# Minibinder mutations against an HTH asnC-type domain-containing protein

The target is an HTH asnC-type domain-containing protein.

Target sequence: MEEIDRAIVAALTADGRLSYTDLAERVGLSVSAVHQRVRRLEQRGVISGYTARVSYEALELPLTAFVAIRPFDPSQPDDAPDRLSHLAEIDSCYSVAGEDFYMLLVRVASPADLERLLQEIRTAANVTTRTTVVLSTPYENRPPRMTTPPATPPANQPSDQTAAAQRSAAHPSTAHPSTAHPAAAQRSTAGPSA

Starting binder sequence: GDDDDDDNVATVEREGDILIVIFPNLKPGEPLKAVTIDDELFSAKVLEDVFKAYEIYDEIIKNGDKIKEATFKNEDGKKVIIKIKN

All structures and effects on binding described here are computer predictions, not measurements.

Mutant 1. Ser43Thr and Leu47Val are made in the starting binder, the initial reference. Loop residue Ser43 grazes target Glu115, while Leu47, in the first helix, rests against target Pro111 and Val133. The pair is predicted to destabilize the complex and is dropped. Thr43 remains peripheral, but the shorter Val47 no longer reaches Val133, which may loosen the hydrophobic packing. Binder Leu32 also loses its hydrogen bond to target Ser136, and binder Ala44 its packing against Glu115.

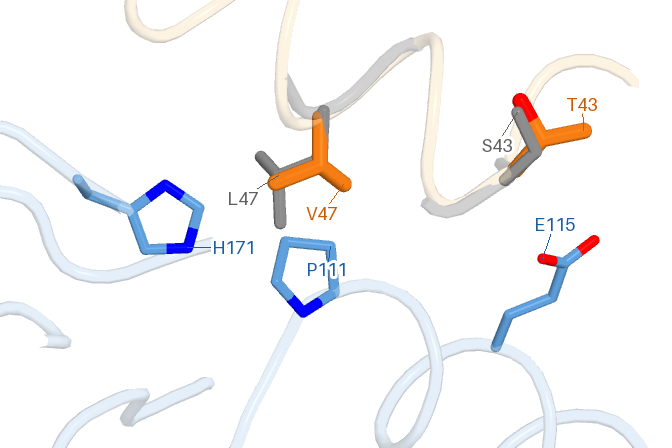
Leu47Val and Ser43Thr near target Pro111 and Glu115, with old side chains in gray, new ones in orange and target residues in blue. Throughout, dashed lines are the polar contacts of just the one model drawn; only those that persist from model to model count as bonds in the text.

Mutant 2. Phe51Pro replaces a helix residue that contacts target Leu63, Pro111, Val133 and Leu135. The predicted effect is strongly negative, and Phe51 stays. The binder cannot be placed reliably on the target. Proline removes a large hydrophobic ring and lacks a backbone NH, so both packing and the helix probably suffer.

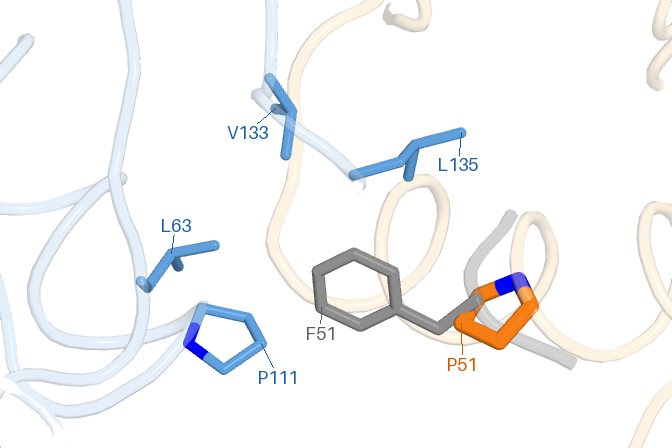
Phe51Pro with target Leu63, Pro111, Val133 and Leu135.

Mutant 3. Thr36Tyr is combined with Asp39Leu. Thr36, in the binder's third strand, lies against target Arg130 and hydrogen-bonds to Thr132. Asp39, in the following loop, forms a salt bridge with target Arg122 and hydrogen bonds to the backbone and side chain of Thr129. The mutant is far inferior by the score and is discarded. No dependable model of the complex emerges. Leucine cannot reproduce aspartate's polar bonds, a plausible cause, though the tyrosine may contribute.

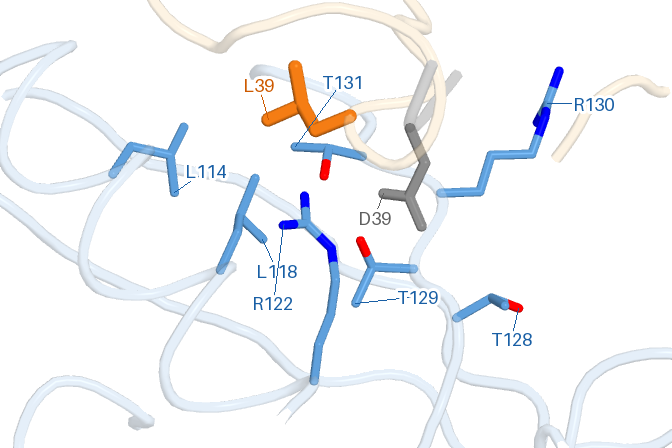
Asp39Leu overlaid on the reference pose, with target Arg122, Thr129 and their neighbors.

Mutant 4. Ala34Trp alters a third-strand residue that only brushes the target stretch from Thr132 to Leu135. The mutation is predicted to be harmful and is not kept. Trp34 does gain packing against Thr132, so the contacts leave the result unexplained. Its bulk may be awkward where the binder and target strands pair.

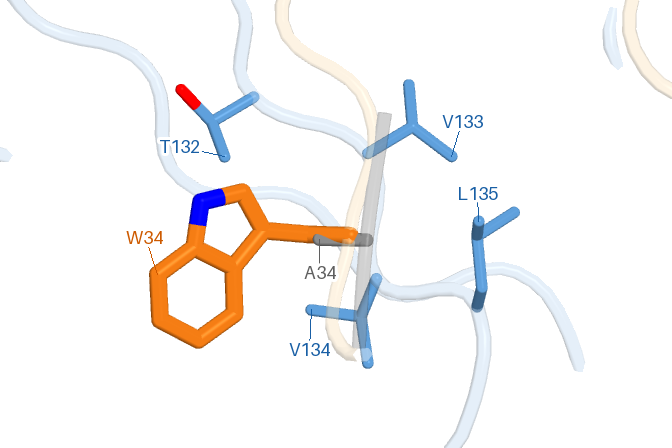
Ala34Trp beside target Thr132, Val133, Val134 and Leu135.

Mutant 5. Asp2Leu changes an N-terminal residue with no lasting target contact, and Asp39Tyr changes the partner of target Arg122 and Thr129. The predicted effect is negative, so the reference stands. Leu2 reaches target Phe66, while Tyr39 leans on Arg122 and pairs its backbone with that of Thr129. These contacts apparently do not make up for the lost salt bridge and side-chain hydrogen bonds.

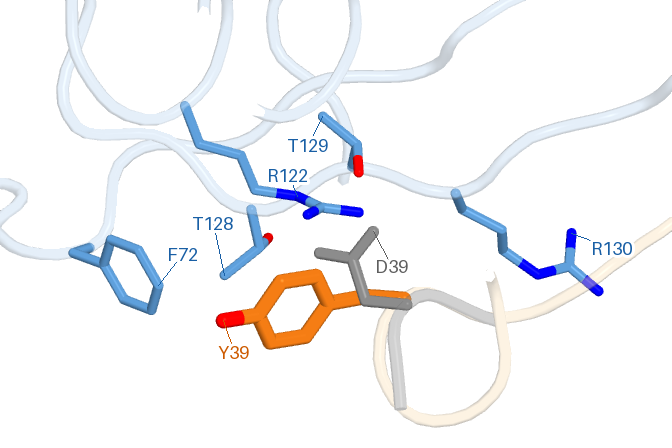
Asp39Tyr with target Phe72, Arg122 and Thr128 to Arg130.

Mutant 6. Gly1Trp accompanies Asp39Ile. Gly1 has no persistent contact with the target, whereas Asp39 bonds to target Arg122 and Thr129. Together the mutations are predicted to destabilize the complex greatly, and neither is retained. The binding arrangement becomes uncertain. Loss of the aspartate is the likelier cause, although this pair cannot separate the two effects.

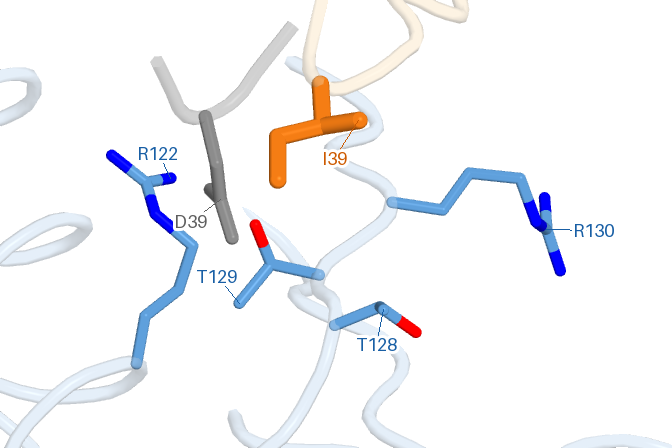
Asp39Ile with target Arg122, Thr128, Thr129 and Arg130.

Mutant 7. Ala34Gly and Tyr54His affect the alanine that skims the target strand and a helix tyrosine that contacts target Leu135. This mutant is superior by the score and becomes the reference. Gly34 still makes only glancing contact, His54 keeps the packing against Leu135, and binder Ala44 loses its packing against target Glu115. The contacts do not account for the gain, and neither mutation can be credited alone.

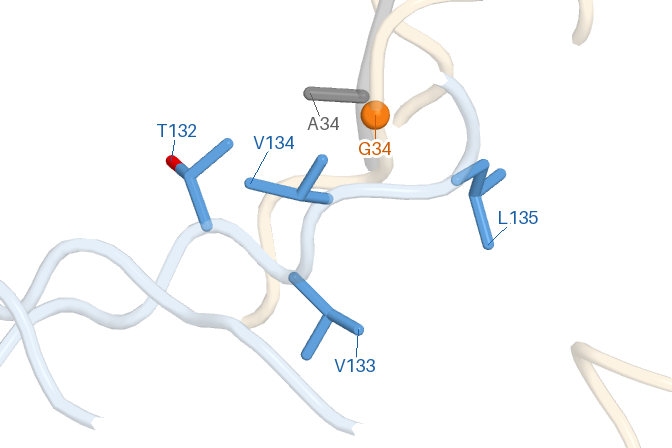
Ala34Gly beside target Thr132 to Leu135.

Mutant 8. Leu32His is paired with Ile37Tyr. Loop residue Leu32 sits against target Leu135 and hydrogen-bonds through its backbone to Ser136, while Ile37 pairs backbone to backbone with target Thr131. The combination is predicted to be very harmful and is set aside. Tyr37 keeps its backbone bond and adds contact with target Val133, but His32 loses both of leucine's interactions and merely grazes Ser136. A polar ring probably suits Leu135 poorly, though a cost from Tyr37 cannot be excluded.

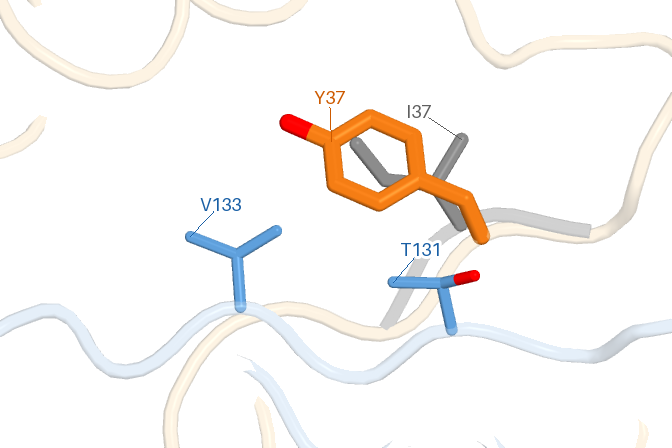
Ile37Tyr with target Thr131 and Val133.

Mutant 9. Ala44Ile and Glu48Val both fall in the first helix. Ala44 nestles against target Pro111 and Ala112, with a backbone hydrogen bond to Glu115, and binder Glu48 also touches Pro111. By the score the mutant is far inferior, leaving the reference unchanged. Its contacts cannot be modelled with confidence. Beta-branched residues tend to weaken helices, and isoleucine may also crowd a site that fits alanine.

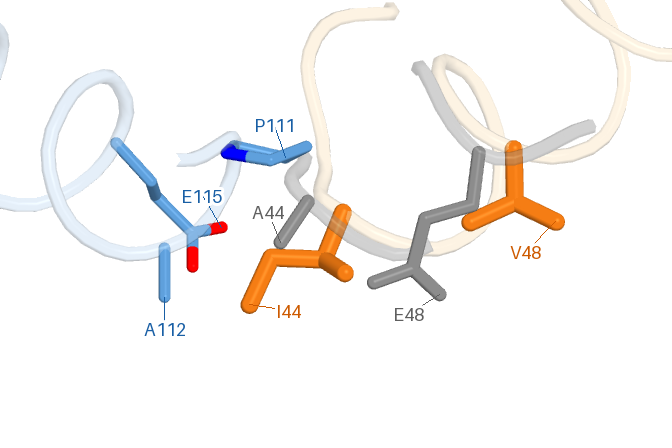
Ala44Ile and Glu48Val with target Pro111, Ala112 and Glu115.

Mutant 10. Asp39Ile, now on its own, replaces the carboxylate that engages target Arg122 and Thr129. The predicted effect is large and negative, and Asp39 remains. Although no trustworthy pose results, this mutation evidently suffices for a loss like that in mutant 6, probably because a nonpolar side chain leaves the target's polar groups without a partner.

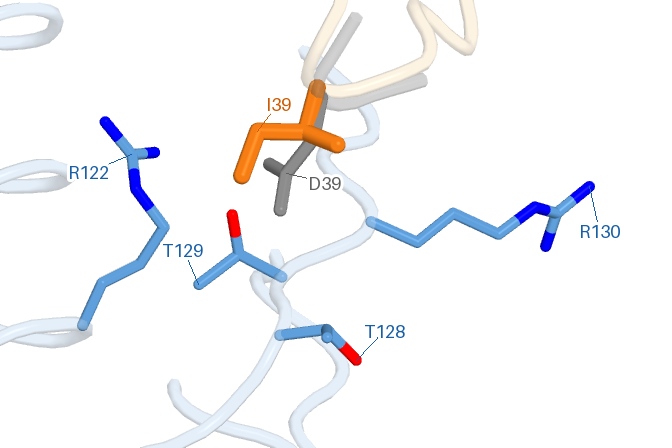
Asp39Ile near target Arg122 and Thr128 to Arg130.

Mutant 11. Leu32Val shortens the loop residue that contacts target Leu135 and Ser136. It is predicted to stabilize the complex and is carried forward. Val32 preserves both the packing and the backbone hydrogen bond, and binder Pro31 gains contact with Ser136. Unlike histidine, valine keeps the position aliphatic, and its smaller size may let the loop settle more closely.

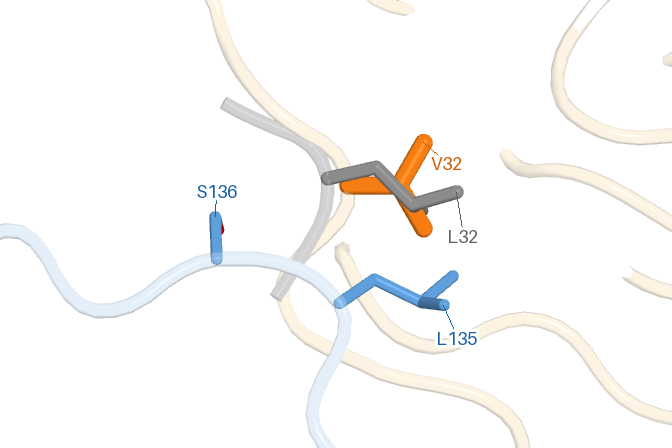
Leu32Val with target Leu135 and Ser136.

Mutant 12. Lys33Leu changes a loop residue whose backbone hydrogen-bonds to the backbones of target Leu135 and Ser136. The mutation is predicted to be helpful and joins the reference. Leu33 retains those bonds and adds packing against target Pro138, although binder Pro31 gives up its contact with Ser136. Covering the nonpolar proline ring is the likely benefit.

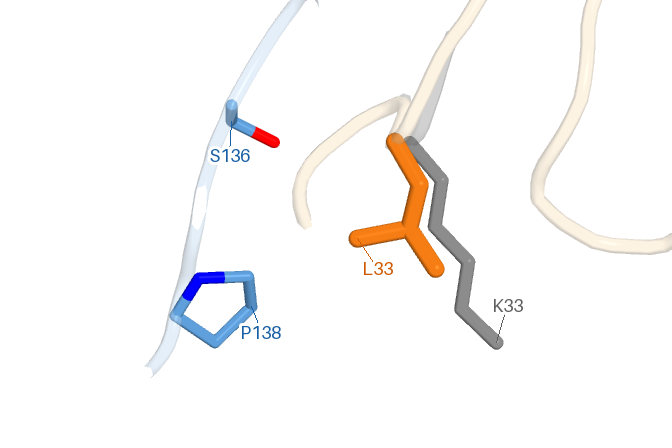
Lys33Leu with target Ser136 and Pro138.

Mutant 13. Thr36Lys comes with Phe51Ser. In the reference, Thr36 contacts target Arg130 and Thr132, and Phe51 covers target Leu63, Val133 and Leu135. The pair is predicted to destabilize the complex severely and is rejected. Lys36 only skims target Thr131 and Thr132, and Ser51 makes no sustained contact. Binder Leu47 picks up target Leu63, while binder Glu48 loses target Pro111. Uncovering the hydrophobic patch and placing a positive charge near Arg130 could both be costly.

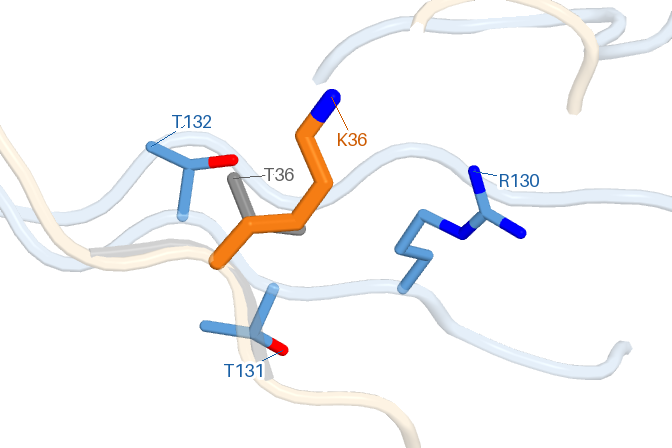
Thr36Lys with target Arg130, Thr131 and Thr132.

Mutant 14. Thr36Gln and His54Ile replace the threonine that meets target Arg130 and Thr132 and the histidine beside target Leu135. The result is inferior by the score and is not adopted. Gln36 still lies along Arg130 but lacks the hydrogen bond to Thr132. Ile54 maintains contact with Leu135, whereas binder Phe51 loses it. Either loss might explain the decline.

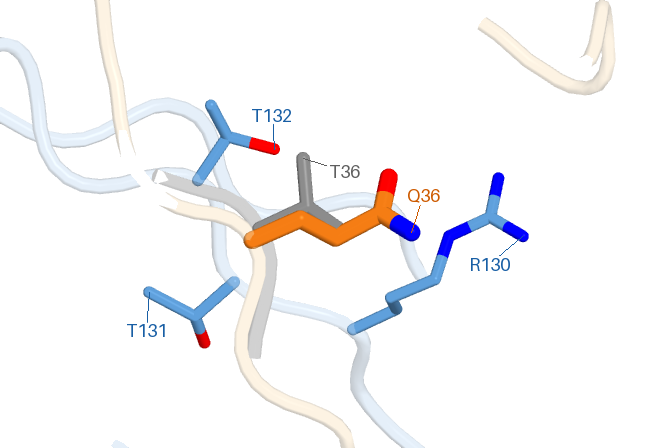
Thr36Gln beside target Arg130 to Thr132.

Mutant 15. Leu33Met and Asp39Glu alter the leucine against target Pro138 and the aspartate bonded to target Arg122 and Thr129. The predicted effect is roughly neutral, and the reference is kept. Met33 reproduces leucine's contacts. Glu39 retains the hydrogen bonds to Thr129 and rests against target Arg122 and Thr128, without the salt bridge. This suggests that the Thr129 bonds matter more than the bridge, although the two mutations could offset each other.

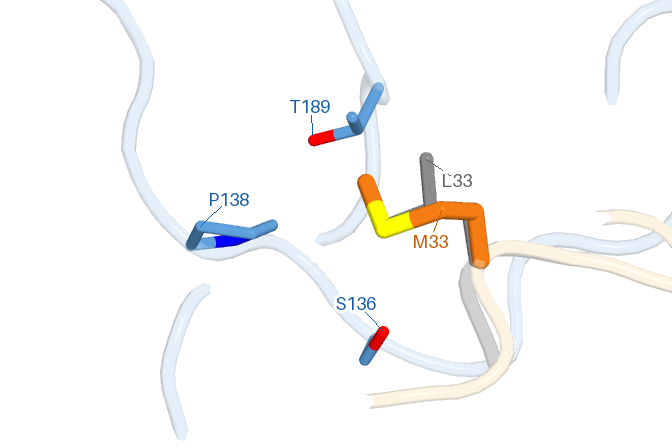
Leu33Met with target Ser136 and Pro138.

Mutant 16. Phe42Met replaces a loop residue lodged against target Leu114, Glu115, Leu118 and Thr131. The mutation is predicted to be harmless but brings no clear gain, so Phe42 stays. Met42 contacts only the two leucines, which suggests that covering them is this position's main job.

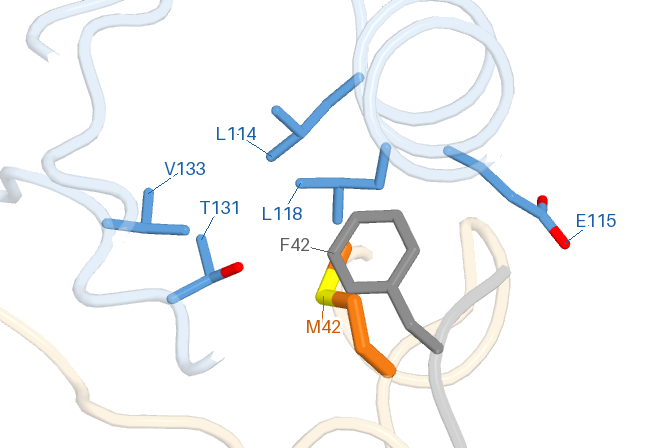
Phe42Met with target Leu114, Glu115, Leu118 and Thr131.

The best design overall is mutant 12, which carries Leu32Val, Lys33Leu, Ala34Gly and Tyr54His. It is far superior to the starting binder by the score, and its interface is predicted with confidence.

Final binder sequence: GDDDDDDNVATVEREGDILIVIFPNLKPGEPVLGVTIDDELFSAKVLEDVFKAHEIYDEIIKNGDKIKEATFKNEDGKKVIIKIKN

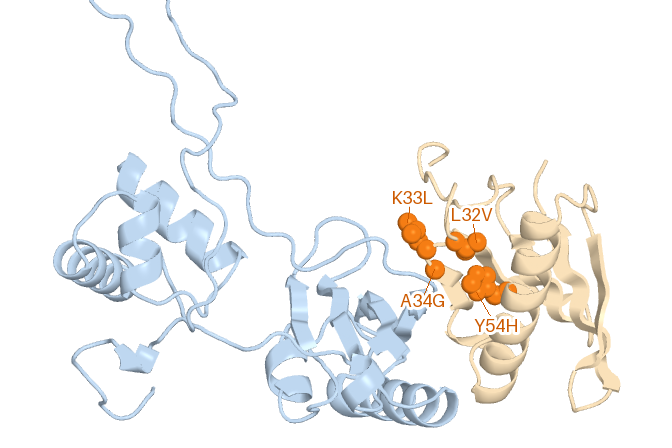
The final complex, with the target in pale blue, the binder in pale orange and side chains that differ from the start as orange spheres.

The predictions favor a binder that pairs its backbone, through residues 33, 35 and 37, with the target stretch from Thr131 to Ser136. At one end they prefer nonpolar side chains: valine at 32 and 35 against target Leu135, and leucine or methionine at 33 against target Pro138. The other end is polar, with binder Thr36 bonding to target Thr132, binder Asp38 pairing with target Arg130, and a carboxylate at 39 bonding to target Thr129.

Beside the strand, the models favor hydrophobic cover: phenylalanine or methionine at 42 for target Leu114 and Leu118, and binder Leu47 and Phe51 for the patch around target Val133. Alanine fits at 44, and glycine at 34 with histidine at 54 is favored as a pair. The predictions argue most directly against a hydrophobic residue at 39, proline at 51 and tryptophan at 34. On evidence from double mutants only, they also discourage histidine at 32, replacing Thr36, shrinking the side chain at 47 or 51, and beta-branched residues at 44 and 48.